The target is the divalent-cation tolerance protein CutA from unclassified Euryarchaeota.

Target sequence: MARQAHIRDLNHPYGDRLNPRKYTSRIMSVVKVTTTLPISWKEFEVGEWAHTFLTEGVVACVQIDKIRSMYYWESRANSEEEWRISITTDISILTQLIQSIESVHPYDTPQIIWSAVNSNENYSKWVKEAIK

Starting minibinder sequence: ERYAYFLMEDEDGWVFAIRNLDRDARDRRSEEEIARAIRESLPELRRMLRERGRRLRRATPISPRGNSIFARVTVR

A model of the two together, with the target as the first chain:
């Protein structure tokens, strides 16, 4: 969203519907998406899986690390290792990215969560330029 | 057939991946099909290694997954 002047010669003449503070909070194009993969996968399988989204042009960056996941299932506390896949993309391609992840995900009910985030301006520009 | 290529180094060395973009993931692969795909992809593997200052010594098949064939790569 673009900043606008608020008086006729210097600013918008019809009140302040485009408050500069609200511009900053409303322009969150960067989205972080997180999913997980089974620890039984080898690192190279995880890397190749993640690389396909880069090749498709639906992500700017993918980060991969091992995590410990803890949760209740069947009335038992569980603790297991998983691969965490942390993805940075642009809001404009988010739906396509989520659909791509779902179509190739090995779990029946995968965790796929996302949030819009603030970033420094040059980084958000780079993210938008990195997608196709 | 169309292929996408991926090359990475992990703690055990280099791995080369060949994804068949036209293949159904449910199709089984024979050892001959895997070997052929690797042989046909060697020019690209050599190019990718050269970009990283490495030269190919040997590419040995490892277990495939889905539409992707993997090979352990040694360099010289």
């Amino acid at each position: 969203m673009a900043r606008q002047a608020h008086i006729r010669d210097l600013n918008h003449p019809y009140g302040d519907r485009l408050n500069p503070r609200k511009y900053t909070s409303r322009i969150m194009s960067v989205v972080k998406v997180t999913t997980t993969l089974p620890i039984s996968w080898k690192e190279f399988e995880v890397g190749e899986w993640a690389h396909t989204f880069l090749t498709e042009g639906v992500v700017a960056c993918v980060q991969i690390d091992k995590i410990r996941s803890m949760y209740y299932w069947e009335s038992r506390a569980n603790s297991e290792e998983e691969w965490r896949i942390s993805i940075t993309t642009d809001i404009s391609i988010l739906t396509q990215l989520i659909q791509s992840i779902e179509s190739v995900h090995p779990y029946d009910t995968p965790q796929i969560i996302w949030s819009a985030v603030n970033s420094n301006e040059n980084y958000s520009k780079w993210v938008k330029e990195a997608i196709k | 057939e169309r292929y996408a290529y991926f090359l990475m180094e992990d703690e055990d060395g280099w791995v080369f991946a060949i994804r068949n973009l036209d293949r159904d993931a449910r199709d089984r692969r024979s050892e001959e099909e895997i070997a052929r795909a690797i042989r046909e992809s060697l020019p690209e593997l050599r190019r990718m290694l050269r970009e990283r200052g490495r030269r190919l010594r040997r590419a040995t098949p490892i277990s495939p997954r889905g539409n992707s064939i993997f090979a352990r790569v040694t360099v010289r």

All structures and outcomes described here are computed predictions, and none has been checked by experiment.

## Position 70

With methionine in place of Phe70, the binder is predicted to bind far worse than the starting design, which remains the incumbent. From the binder's fourth strand, Phe70 rests against target Phe44, Glu45 and Glu48, whereas the mutant cannot be placed reliably. A flexible thioether probably substitutes poorly for a broad, rigid ring on this helical surface.

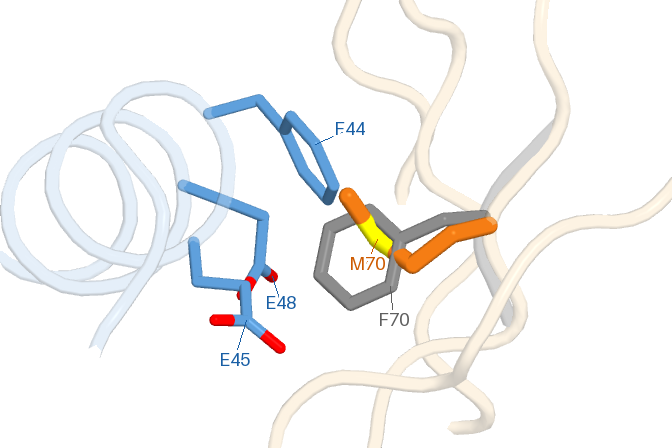
Methionine (orange) in place of binder Phe70 (gray), overlaid on the incumbent's pose, with target Phe44, Glu45 and Glu48 in blue. Here and below, any dashes link polar atoms that lie close in one sampled model; the text follows the consensus of the predictions, so the two can differ.

## Positions 12 and 68

Glutamate in place of Asp12, together with arginine in place of Ser68, leaves predicted binding about the same. Binder loop position 12 has no persistent target contact with either side chain. On the fourth strand, the serine's hydrogen bond to target Glu48 gives way to packing and a salt bridge, without a net benefit for the pair. Neither mutation is kept.

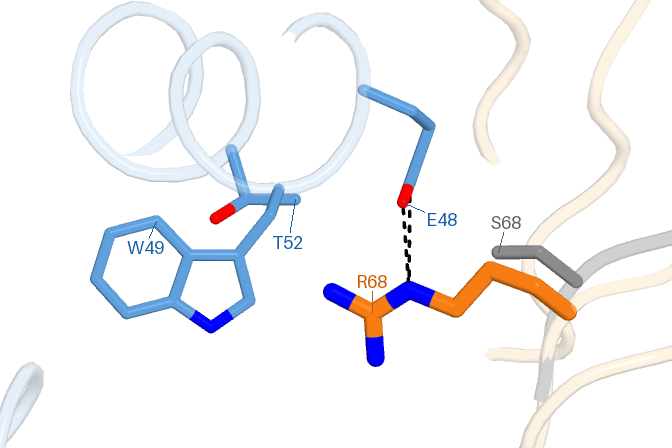
Arginine in place of binder Ser68, with target Glu48, Trp49 and Thr52.

## Positions 65 and 70

A mutant carrying leucine in place of Arg65 and tryptophan in place of Phe70 is predicted to bind much worse and is dropped. Arg65, on the binder's third strand, lies against target Trp41 and forms a salt bridge with target Glu45; the mutant has no dependable binding mode. Leucine removes the charge and tryptophan may crowd the helix, but their effects cannot be separated.

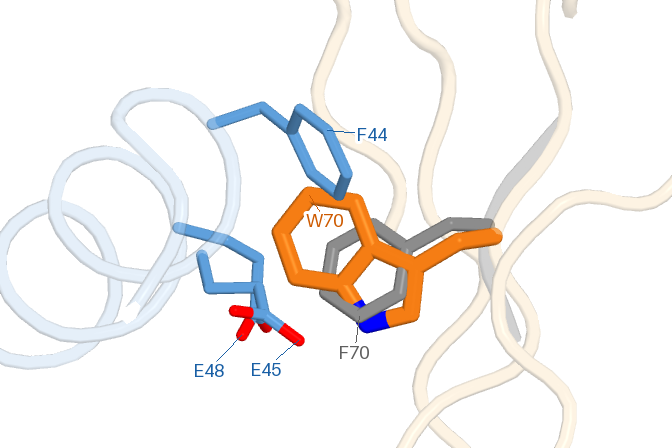
Tryptophan in place of binder Phe70, overlaid on the incumbent's pose, with target Phe44, Glu45 and Glu48.

## Positions 62 and 68

Given valine in place of Ile62 and arginine in place of Ser68, the binder is predicted to bind about as well as before. Valine preserves the third strand's contact with target Phe44, suggesting that a smaller branched side chain suffices. Arginine again pairs with target Glu48, and the incumbent stands.

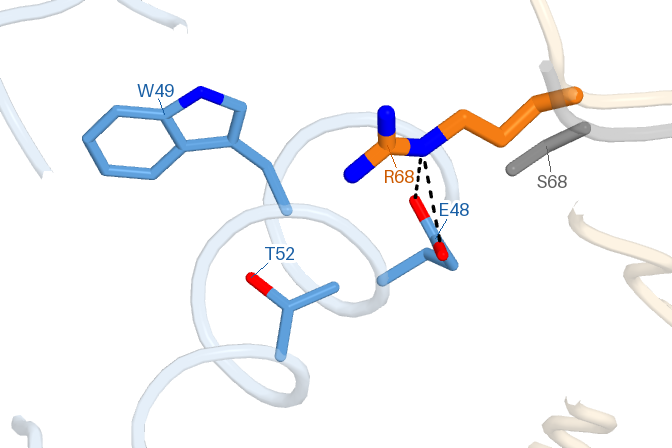
Arginine in place of binder Ser68, beside target Glu48, Trp49 and Thr52.

## Position 8

Glutamine in place of Met8 makes predicted binding far worse and is not retained. The methionine extends from the binder's first strand to target Glu43 and Phe44, and without it no convincing complex forms. Glutamine is similar in length, so the likely problem is a polar amide where nonpolar atoms had met the aromatic ring.

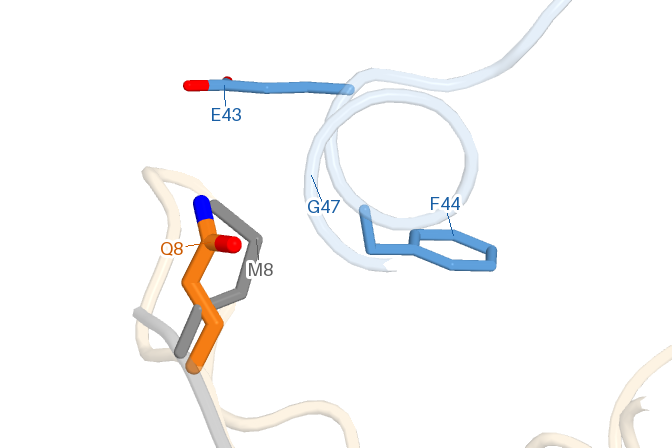
Glutamine in place of binder Met8, with target Glu43, Phe44 and Gly47.

## Position 6

The mutant with tyrosine in place of Phe6 is predicted to bind much worse, so the starting design stays. This first-strand ring covers target Gly47, Glu48 and His51, while the mutant's placement is uncertain. Glycine lets a ring approach the helix closely, and an added hydroxyl may be hard to accommodate in that arrangement.

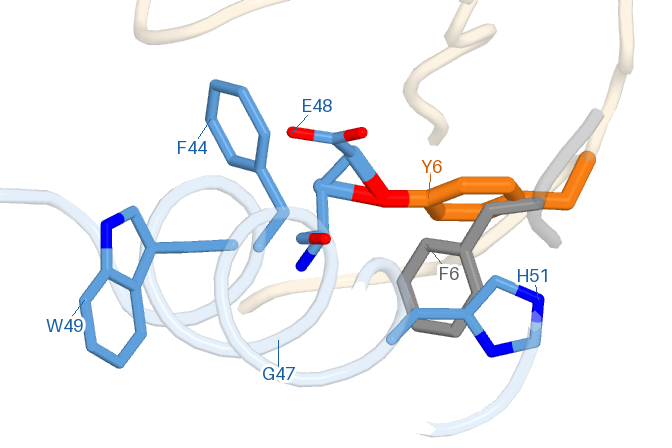
Tyrosine in place of binder Phe6, with target Phe44, Gly47, Glu48, Trp49 and His51.

## Position 64

With isoleucine in place of Pro64, the binder is predicted to bind better and becomes the incumbent. Neither residue at this third-strand position makes a lasting target contact. Its neighbours, however, gain hydrogen bonds: binder Ser63 to target Glu45, and binder Arg65 to the backbone of target Ser40. Meanwhile, binder Phe6 and Met8 lose contact with target Gly47 and Glu43, respectively. Proline restricts the backbone and lacks an amide hydrogen, so replacing it may let the strand present its neighbours more favorably.

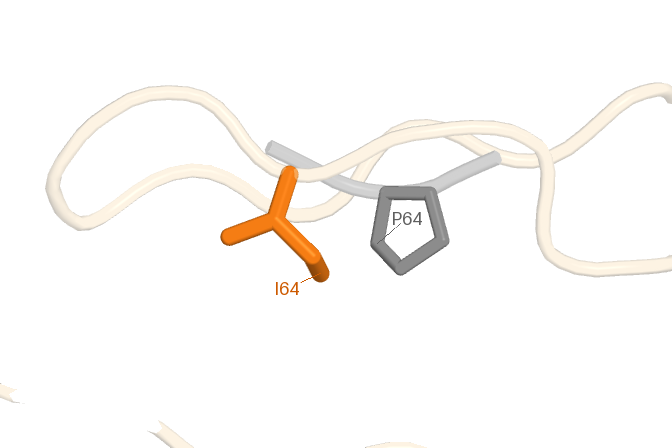
Isoleucine in place of binder Pro64, with no target residue near enough to show.

## Position 26

Methionine in place of Arg26 yields a mutant that is predicted to bind far worse and is set aside. This binder loop residue has no consistent target contact in the incumbent, yet the mutant lacks a well-defined bound position. The contacts do not explain the loss.

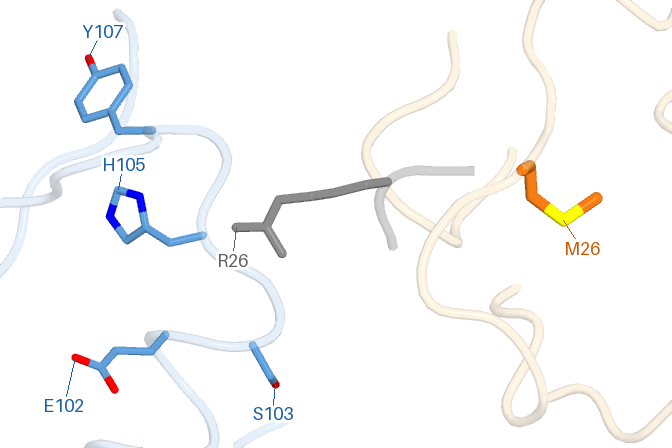
Methionine in place of binder Arg26, overlaid on the incumbent's pose, with target Glu102, Ser103, His105 and Tyr107.

## Position 6 alongside Ile64

On the incumbent carrying Ile64, tyrosine in place of Phe6 is predicted to bind worse and is not kept. Both rings touch target Glu48 and His51, and binder Ala25 gains a contact with target Val104, so no lost contact accounts for the decline. The penalty is milder than before, but may again reflect the cost of partly burying a hydroxyl.

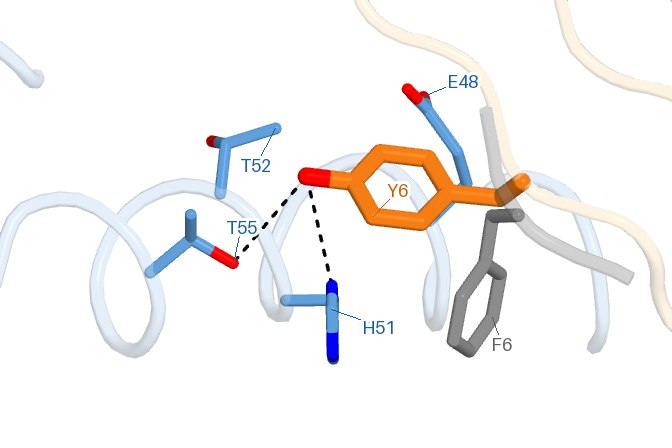
Tyrosine in place of binder Phe6, with target Glu48, His51, Thr52 and Thr55.

## Positions 6 and 15

Tryptophan in place of Phe6 and asparagine in place of Val15 together leave predicted binding essentially unchanged. The larger ring keeps target Glu48 and His51 and also reaches Phe44 and Gly47. On the binder's second strand, asparagine touches target Phe44 as valine did. Elsewhere, binder Ala25 meets target Val104, and binder Arg26 forms a salt bridge with target Asp108. The mutations may each be neutral or may offset one another; neither is carried forward.

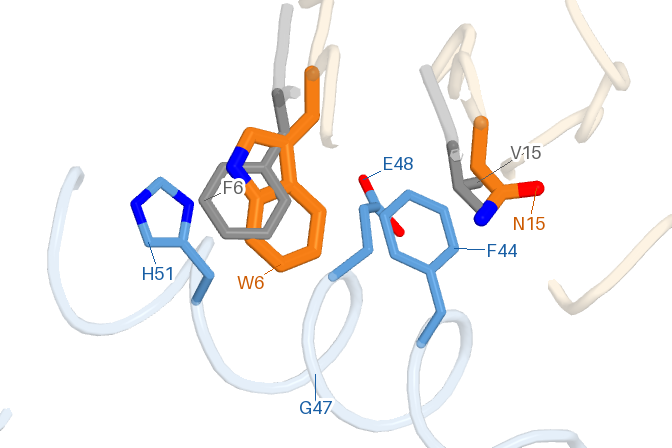
Tryptophan and asparagine in place of binder Phe6 and Val15, with target Phe44, Gly47, Glu48 and His51.

## Position 65

With tyrosine in place of Arg65, the binder is predicted to bind far worse, and the incumbent holds. The arginine hydrogen-bonds to the target's Ser40 backbone, lies against its Trp41 and pairs with its Glu45, whereas the mutant finds no reliable fit. Tyrosine offers a flat surface but no positive charge, which suggests that packing alone is insufficient here, consistent with the earlier leucine-containing mutant.

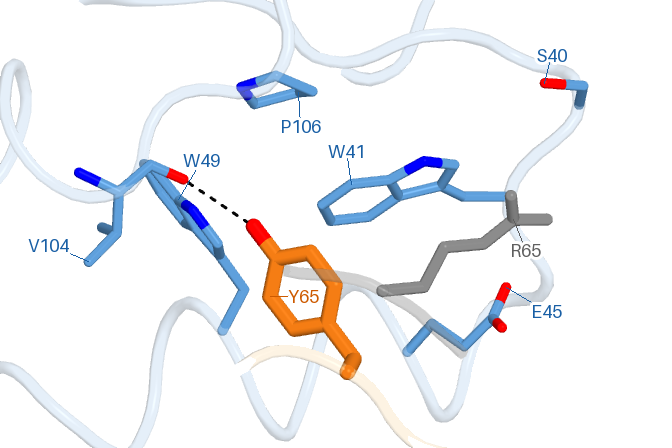
Tyrosine in place of binder Arg65, with target Ser40, Trp41, Glu45, Trp49, Val104 and Pro106.

## Positions 63 and 68

A mutant combining lysine in place of Ser63 with arginine in place of Ser68 is predicted to bind better, and both mutations are kept. The serines' hydrogen bonds become salt bridges with added packing, binder Lys63 to target Glu45 and binder Arg68 to target Glu48. The binder also shifts: its Phe6 and Met8 regain target Gly47 and Glu43, while its Arg19 leaves target Thr52 and its Arg65 loses the bond to target Ser40. Long, positive side chains plausibly suit this acidic helix. Arg68 brought no evident gain in earlier pairings, but those lacked Ile64, so neither mutation can take sole credit.

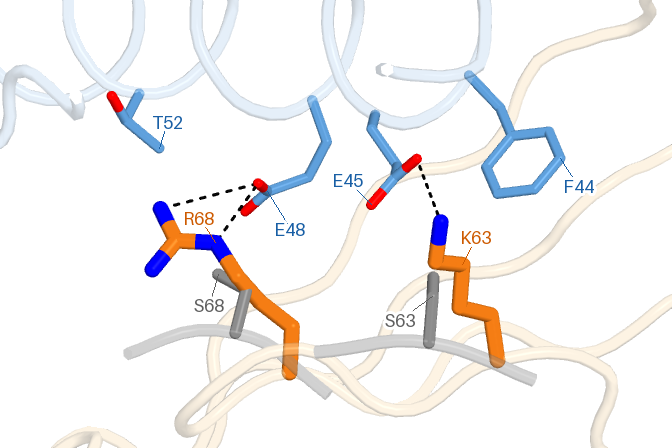
Lysine and arginine in place of binder Ser63 and Ser68, with target Phe44, Glu45, Glu48 and Thr52.

## Position 68

Glutamate in place of Arg68 is predicted to bind much worse, so arginine stays. The incumbent's salt bridge to target Glu48 is no longer possible, and the mutant has no trustworthy placement. Repulsion between the facing carboxylates is a likely cause, since uncharged serine was tolerated here in earlier designs.

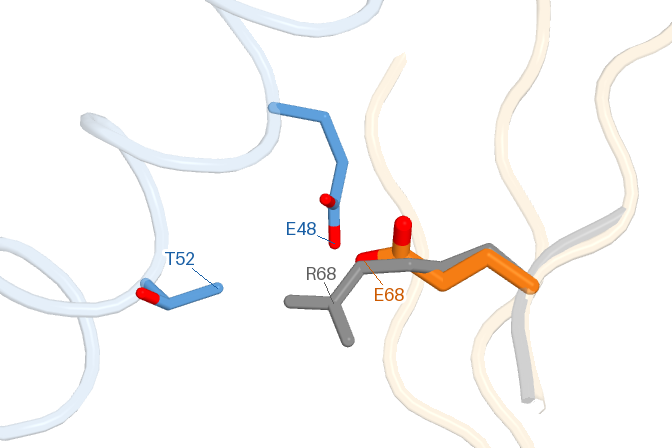
Glutamate in place of binder Arg68, overlaid on the incumbent's pose, with target Glu48 and Thr52.

## Position 63

The binder with glycine in place of Lys63 is predicted to bind worse and is discarded. Lysine's packing and salt bridge with target Glu45 disappear, and glycine supplies nothing in return. This supports a contribution from the lysine side chain, although glycine may also loosen the third strand.

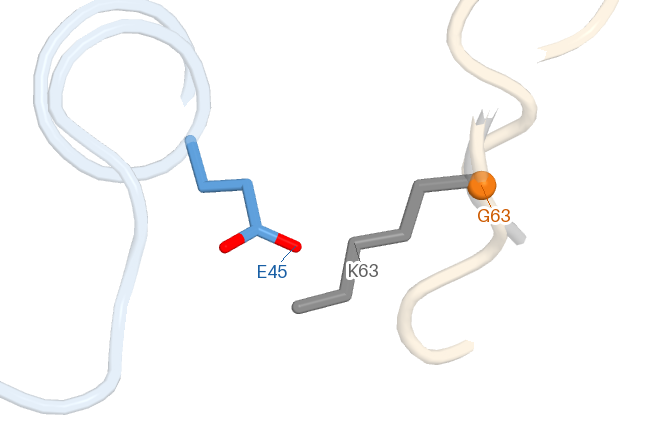
Glycine in place of binder Lys63, with target Glu45.

## Positions 6 and 15 revisited

Threonine in place of Phe6, paired with leucine in place of Val15, makes predicted binding far worse, and neither is retained. In the incumbent, the ring covers target Gly47, Glu48 and His51 and the valine touches target Phe44; the mutant gives no credible complex. Threonine may be too small, leucine too bulky, or both.

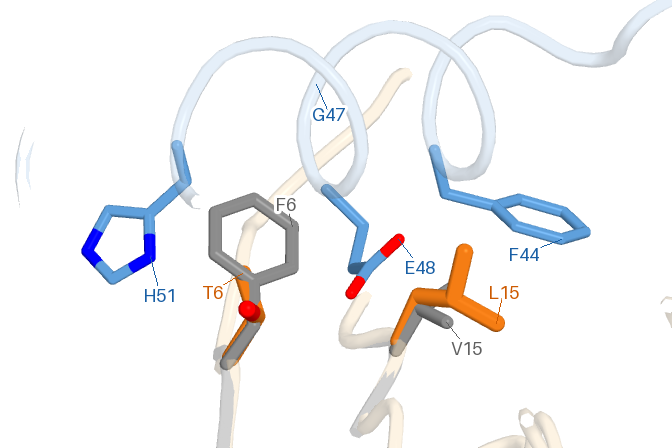
Threonine and leucine in place of binder Phe6 and Val15, overlaid on the incumbent's pose, with target Phe44, Gly47, Glu48 and His51.

## Position 15

With glycine in place of Val15, the binder is predicted to bind better and replaces the incumbent. Glycine only grazes target Phe44, against which valine had rested. Binder Asp10 now hydrogen-bonds to the backbone of that phenylalanine and lies against target Glu43 despite their like charges, while binder Phe70 loses contact with target Glu48. Removing the side chain may let the adjoining loop settle closer, outweighing the lost packing.

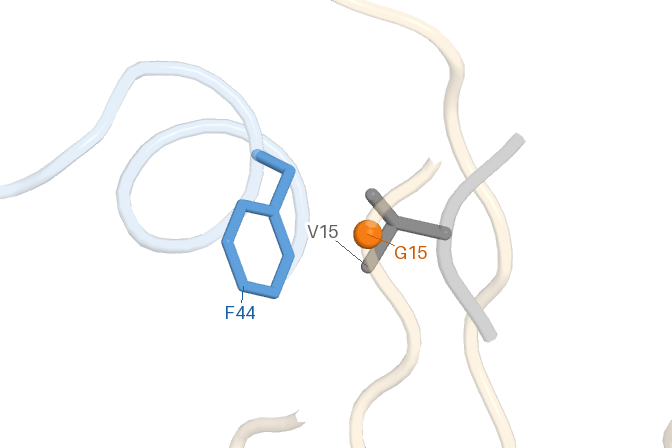
Glycine in place of binder Val15, with target Phe44.

## The resulting design and what CutA favors

The best design carries glycine in place of Val15, lysine in place of Ser63, isoleucine in place of Pro64 and arginine in place of Ser68. It is predicted to bind far better than the start, and its interface is modelled with confidence.

Final sequence: ERYAYFLMEDEDGWGFAIRNLDRDARDRRSEEEIARAIRESLPELRRMLRERGRRLRRATPIKIRGNRIFARVTVR

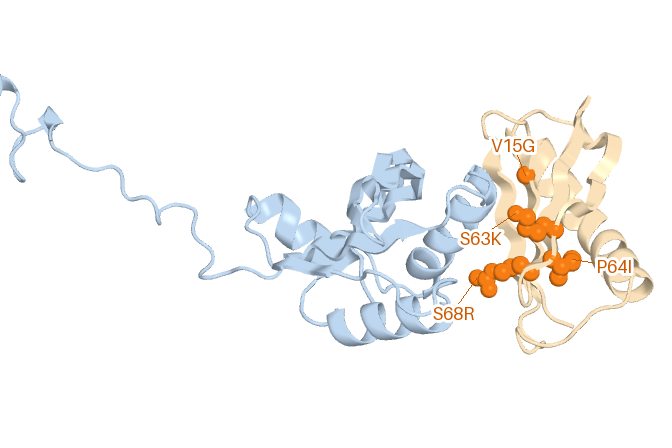
The final complex, with the target pale blue, the binder pale orange and side chains that differ from the start as orange spheres.

The predictions favor nonpolar cover for the target helix around Phe44 and Gly47. Binder Phe6, Met8 and Phe70 supply it, and each fares worse in every single substitution tried. Binder Ile62 and Arg72 also rest against target Phe44. Valine at binder position 62 and tryptophan at 6 appear tolerable, though only tested in pairs.

Around that patch, the predictions favor long, positive side chains: binder Lys63 and Arg65 facing target Glu45, and binder Arg68 facing target Glu48. Further salt bridges, not probed by mutation, join binder Arg19 to target Glu48 and binder Glu11 to target Lys66. Glycine at binder position 15 and isoleucine at 64 seem to help indirectly, by positioning nearby residues.

Changes to avoid in the binder are a ring hydroxyl at 6, a polar amide at 8, a flexible chain replacing the ring at 70, a negative charge at 68, and loss of the positive side chain at 63 or 65. The predictions also favor keeping binder Arg26, although its role is unexplained.